# Reading a nanobody's interface with a RuvA domain

The target is a RuvA C-terminal domain-containing protein from Metamycoplasma, possibly just one domain of it. The site is a mostly helical surface that mixes hydrophobic and charged side chains.

Target sequence: MNRTNQNKKYLSLFKETMEQLGFKELQIKYALENIKINENIEQCVEDAIKLIALKNKFDKEYKEIN

Starting nanobody (VHH): QVQLQESGGGLVQAGGSLRLSCAASGSILSINPVGWYRQAPGKQRELVAAIITKDETRYANSVKGRFTISRDNAANTVYLQMNSLKPEDTAVYYCNVGGVAAELRMVDYWGQGTQVTVSS

Predicted complex (target, then binder):
């Protein structure tokens, strides 16, 4: 994936949006390690929310069985 | 919508191995966390293994070291390799792809299940 001025713009908008929604820096970093950011910021944010929520669900269930 | 199909179950002797597959329509499995669950007669469904990201996995202590979850993005399939099977592993095994709908409401996609029977 090419990193350009547009990619930096999309990355900044994604981070700002996630922060406004109340996500913490570590959660946002985790999402960025697993999601390619593009011009469809709304979809990227939805994907990030889904990933974070499902990770938390499985981590909770893992603790309950161990 | 999303359809999941488990396969690979069957009857096996204790100490044997099976590989379960969970195949999905579309590319949902390459992006979303996936869990394998099992339900034995008279028990609640329990998490066995999960793959959250490419290499981020979780295992129930009862299967750790014997079971391995993996993902093949090209095949849009998640696998559960089950080795050193024991009679207590006898159960219906289900694949789950968890989702989050609008307004962060949790939704789940489940397959029909595949029976694993381990004889002593």
């Amino acid at each position: 994936m090419n990193r350009t001025n547009q990619n930096k713009k999309y990355l900044s908008l994604f981070k700002e949006t996630m922060e406004q929604l109340g996500f913490k820096e570590l959660q946002i970093k985790y999402a960025l390690e697993n999601i390619k950011i593009n011009e469809n910021i709304e979809q990227c944010v939805e994907d990030a929310i889904k990933l974070i929520a499902l990770k938390n669900k499985f981590d909770k269930e893992y603790k309950e069985i161990n | 919508q999303v359809q999941l199909q488990e396969s690979g179950g069957g009857l096996v002797q204790a100490g044997g191995s099976l590989r379960l597959s969970c195949a999905a329509s579309g590319s949902i499995l390459s992006i979303n966390p996936v869990g394998w669950y099992r339900q034995a007669p008279g028990k609640q469904r329990e998490l066995v293994a999960a793959i959250i990201t490419k290499d981020e996995t979780r295992y129930a202590n009862s299967v750790k070291g014997r079971f391995t979850i993996s993902r093949d993005n090209a095949a849009n399939t998640v696998y559960l390799q089950m080795n050193s099977l024991k009679p207590e592993d006898t159960a219906v095994y289900y694949c789950n792809v968890g989702g989050v709908a609008a307004e962060l409401r949790m939704v789940d996609y489940w397959g029909q299940g595949t029976q694993v029977t381990v004889s002593s």

Residues are numbered sequentially along each chain, without an antibody numbering scheme. Every structure and binding effect here comes from computation, not experiment. Each mutant is built from and compared with the incumbent, the best design so far.

## CDR2 and its neighbors

The binder's CDR2 residue T53 touches target N34, while its R58 forms a salt bridge with target D59 and lies against Y62, near the like-charged K55. What do T53L and R58W together do to predicted affinity?

They reduce it, and the mutant has no reliable pose. Losing the salt bridge or adding bulk could be responsible, but the mutations cannot be judged separately.

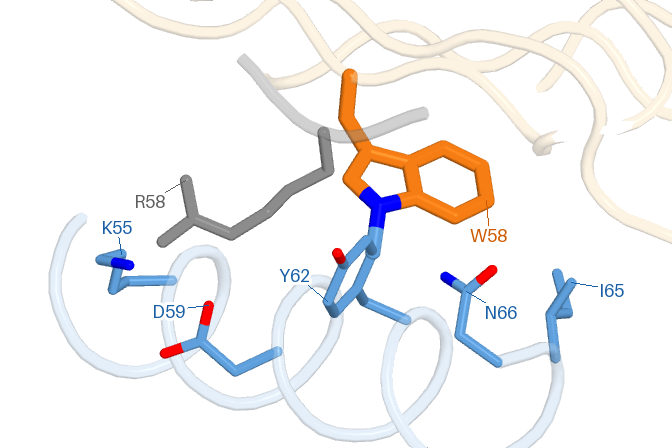
R58W beside target K55, D59 and Y62, with the old side chain gray, the new one orange and target residues blue. Only one of the repeated predictions is pictured each time, with dashes for its possible hydrogen bonds; only those that persist from model to model count as bonds in the text.

T53V alters the same contact with target N34, and M106R replaces a CDR3 methionine resting against target A53. Gain, loss or wash?

A predicted loss, with no dependable placement. Arginine may suit that nonpolar contact poorly, or the threonine's hydroxyl may matter.

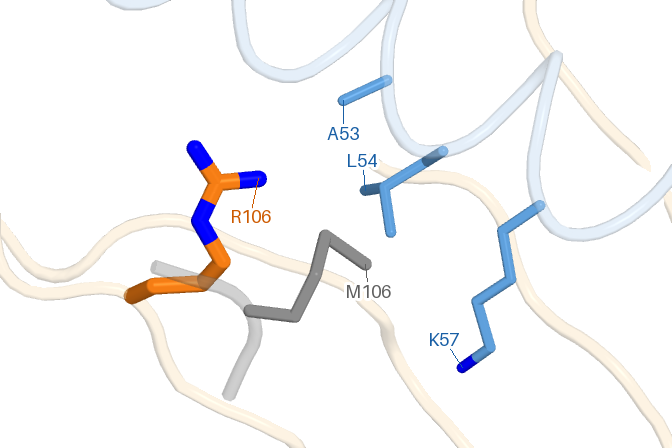
M106R, laid onto the earlier pose, near target A53, L54 and K57.

G35 in the binder's CDR1 only grazes target F58. Does G35L hurt binding?

Yes, predicted binding suffers, and the pose becomes uncertain. Leucine probably needs space that glycine leaves free for the target's aromatic ring.

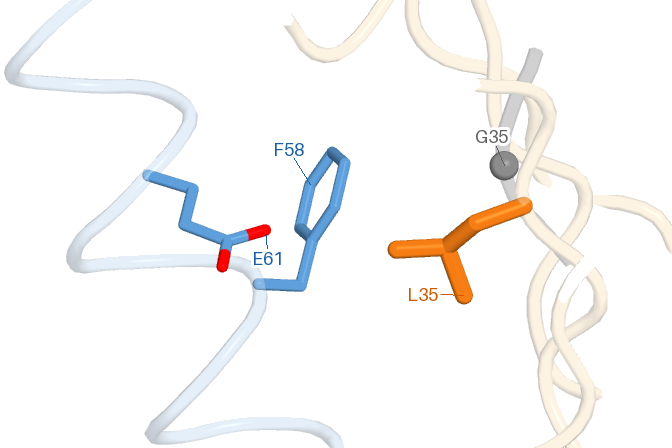
G35L near target F58 and E61.

The binder's D55, in CDR2, makes no lasting contact with the target. Could D55R weaken the interaction?

That is unlikely: predicted binding stays similar, and the incumbent remains. Arginine finds no steady partner either, which may be why reversing the charge matters so little.

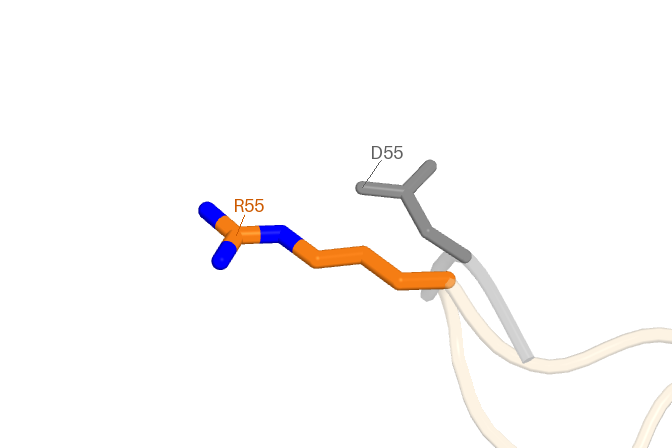
D55R, with no target residue close enough to draw.

## Along the CDR loops

The binder's L104, in CDR3, touches target I49. Does L104W make the binder less effective?

No, it is predicted to be far more effective, and this mutant becomes the incumbent. Tryptophan keeps I49 and reaches target L21, E42, V45 and E46. Its broad ring likely covers nonpolar surface, including the glutamates' carbon stems, beyond leucine's reach. Elsewhere, binder L47 picks up target Y62, while binder I52 loses target F58.

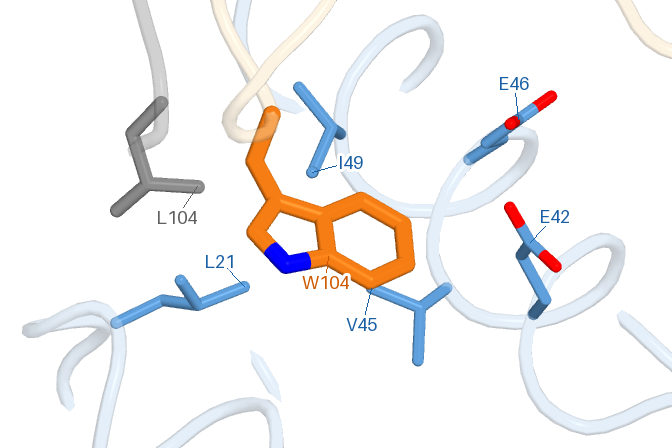
L104W among target L21, E42, V45, E46 and I49, with the old binder laid onto the new pose.

In the incumbent, CDR2's E56 hydrogen-bonds to target Y30 and forms a salt bridge with target K55. What does E56D do to predicted affinity?

It lowers it sharply. Aspartate keeps the hydrogen bond but loses the salt bridge, presumably because it is too short to serve both partners. Other contacts shift too, with binder P33 losing target L51.

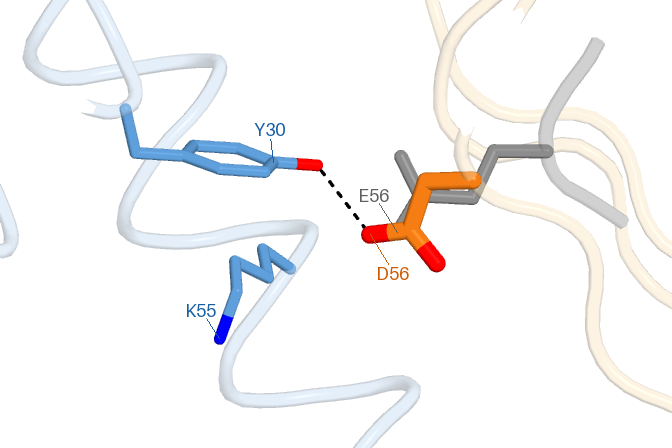
E56D beside target Y30 and K55.

The binder's G98, in CDR3, brushes target K50 and L54. Is G98S a gain, a loss or a wash?

It is a large predicted loss, leaving no trustworthy pose. Even serine may crowd this spot, or the loop may need a backbone shape that favors glycine.

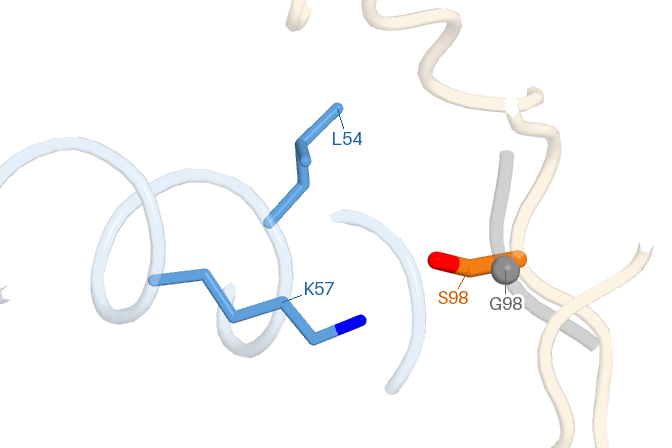
G98S near target L54 and K57.

G35D puts a charge where the binder skims target F58, and R58G removes the side chain that meets target D59 and Y62. Does the pair hurt binding?

Yes, predicted binding suffers badly, and the placement is uncertain. A carboxylate crowded against a ring and a missing salt bridge are both plausible causes.

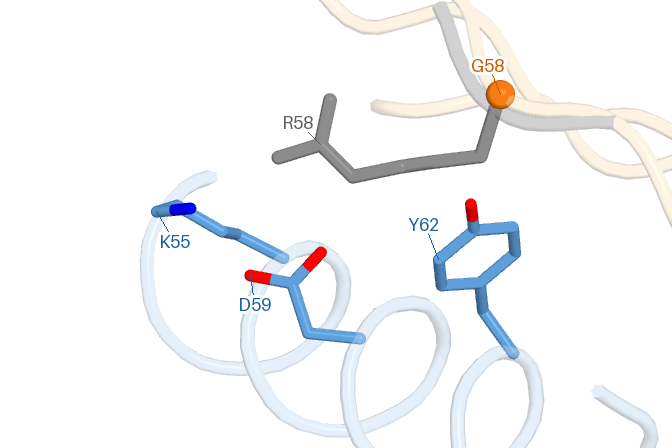
R58G, laid onto the earlier pose, near target K55, D59 and Y62.

E56D again shortens the binder's link to target Y30 and K55, now with G99T at a CDR3 glycine that grazes target K50. Could they weaken the interaction?

Yes, they are predicted to weaken it greatly. The salt bridge disappears again, and T99 only brushes target L54. E56D is costly by itself, so the threonine's effect is unclear.

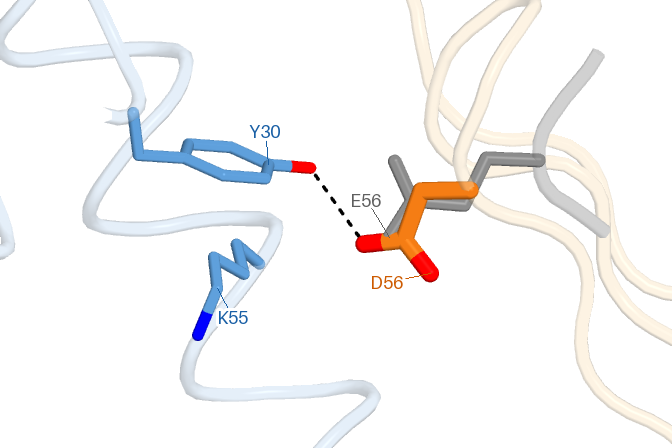
E56D, from the double mutant, beside target Y30 and K55.

The binder's V34, in CDR1, lightly touches target F58, and its T53 now skims target Y30, N34 and L51. Do V34P and T53L make it less effective?

Yes, far less effective by prediction, with no settled pose. Proline may disturb the backbone beneath the interface, though leucine could contribute.

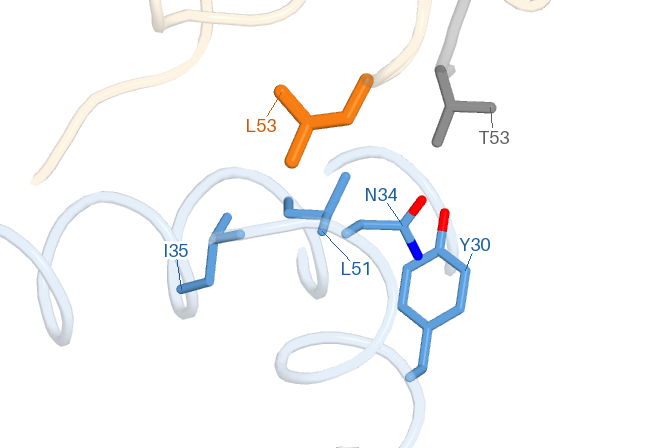
T53L near target Y30, N34, I35 and L51.

## Around the target's central helix

At the base of CDR3, the binder's N96 hydrogen-bonds to target K57. What does N96P do to computed affinity?

It reduces it steeply, and the binder cannot be placed reliably. Proline lacks both the side-chain amide and the backbone NH, so it likely costs the hydrogen bond and may distort the strand.

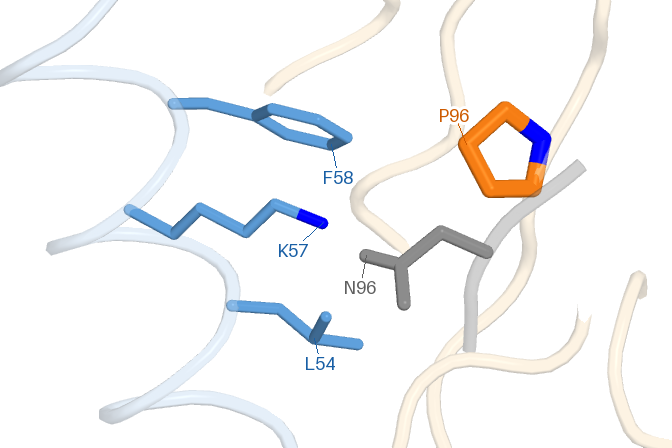
N96P near target L54, K57 and F58.

The binder's P33, in CDR1, nestles against target L51, L54 and F58. Is P33Y a gain, a loss or a wash?

A heavy loss is predicted, without a credible pose. The compact proline appears to fit a hydrophobic spot too tight for tyrosine.

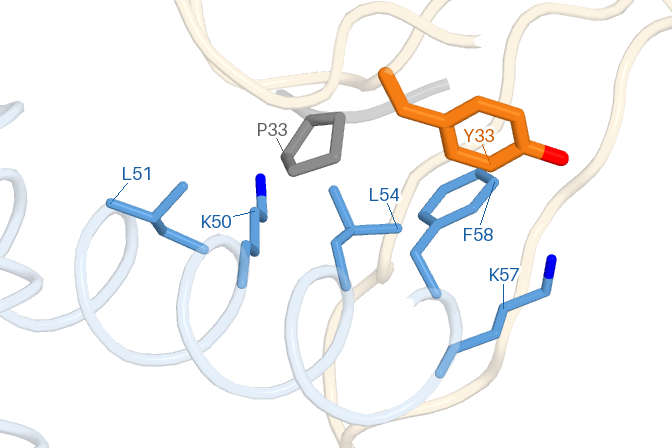
P33Y among target K50, L51, L54, K57 and F58.

R58M replaces the binder's partner for target D59 and Y62, while W104L shrinks the side chain spanning target L21, E42, V45, E46 and I49. Does this hurt binding?

Yes, predicted binding falls a long way. Methionine touches target F58, D59 and Y62 but cannot form a salt bridge, and leucine retains only I49. Undoing the earlier tryptophan gain could explain much of the drop, so methionine's share is unknown.

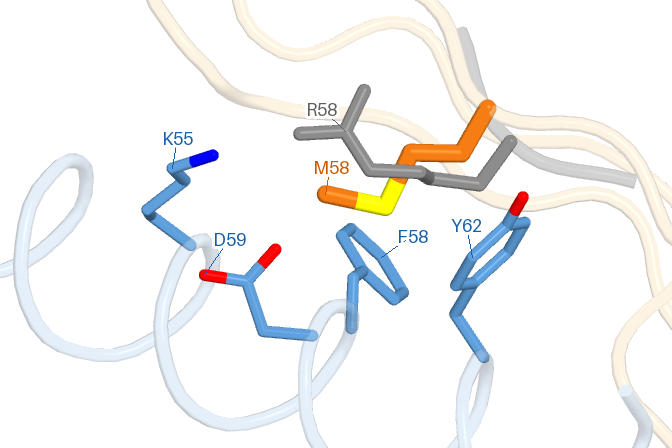
R58M beside target K55, F58, D59 and Y62.

## The rim and the center

Neither the binder's T57 in CDR2 nor its A101 in CDR3 touches the target consistently. Could T57I with A101T weaken the interaction?

That is unlikely: the pair is predicted to strengthen it, and joins W104 in the new incumbent. Neither new side chain makes steady contact. Binder I52 regains target F58, but it does so in some weaker mutants too, so the contacts do not explain the gain.

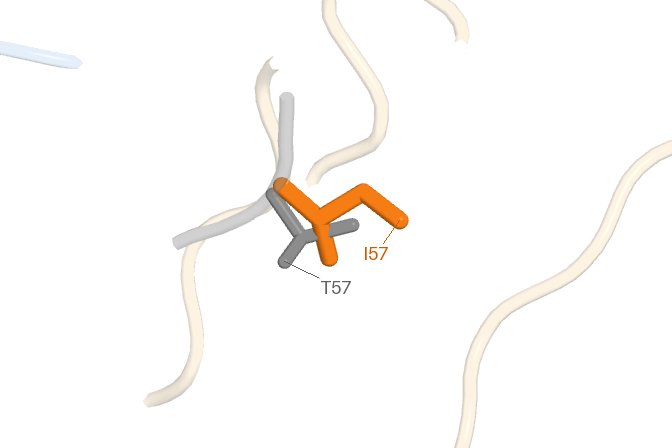
T57I, with no target residue near enough to draw.

G35A adds just a methyl group where the binder grazes target F58. Does it render the binder less effective?

Yes, it is predicted to be much less effective, with no convincing pose. Together with the leucine and aspartate mutants, this suggests there is no room for a side chain.

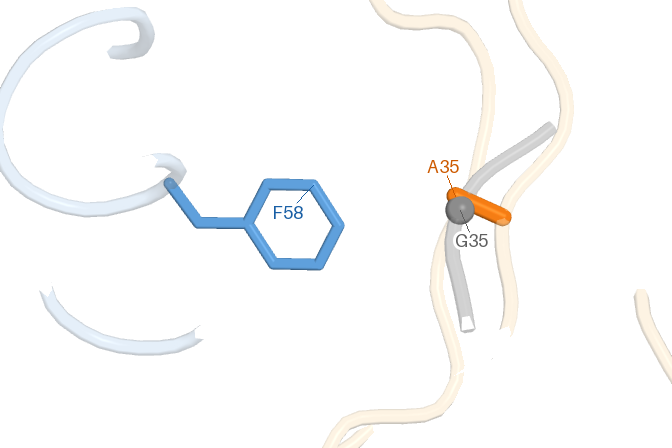
G35A next to target F58.

The binder's W104 covers the target patch around L21, V45 and I49, and its M106 now touches target I49, A53 and L54. What do W104F and M106L do to predicted affinity?

They cut it substantially. Phenylalanine holds only I49, leucine has no steady contact, and binder V100 loses target E46. Both replacements probably lack the reach of the originals, though their shares cannot be separated.

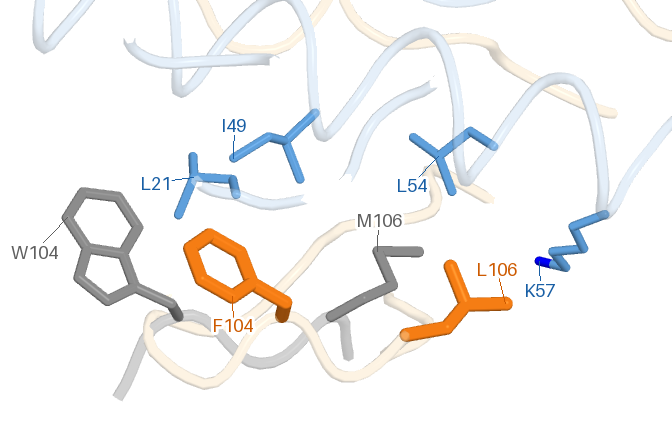
W104F and M106L near target L21, I49, L54 and K57, with the old binder laid onto the new pose.

## What the target wants

The best design carries T57I, A101T and L104W. Its modelled interface is confident, and it is predicted to bind far better than the starting nanobody.

Final sequence: QVQLQESGGGLVQAGGSLRLSCAASGSILSINPVGWYRQAPGKQRELVAAIITKDEIRYANSVKGRFTISRDNAANTVYLQMNSLKPEDTAVYYCNVGGVTAEWRMVDYWGQGTQVTVSS

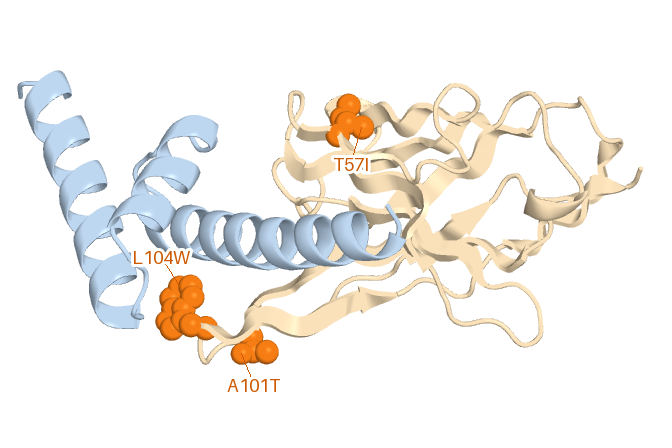
The final complex, with the target pale blue, the binder pale orange and side chains that differ from the start as orange spheres.

The predictions favor a broad tryptophan at binder position 104, over target L21, V45 and I49, and a compact proline at 33, against target L51, L54 and F58. The binder's M106 and framework residues Y37 and L47 extend this hydrophobic contact, though none is tested alone.

Polar partners need reach as well as suitable chemistry. Binder E56 serves target Y30 and K55 where aspartate falls short, and binder N96 and D108 meet target K57. Binder R58 pairs with target D59, although its importance is inferred only from double mutants. I57 and T101 are favored as a pair, while position 55 accepts either charge.

The predictions argue against adding side chains at binder G35 or G98, putting bulk at 33 or proline at 96, and shortening the side chains at 56 or 104.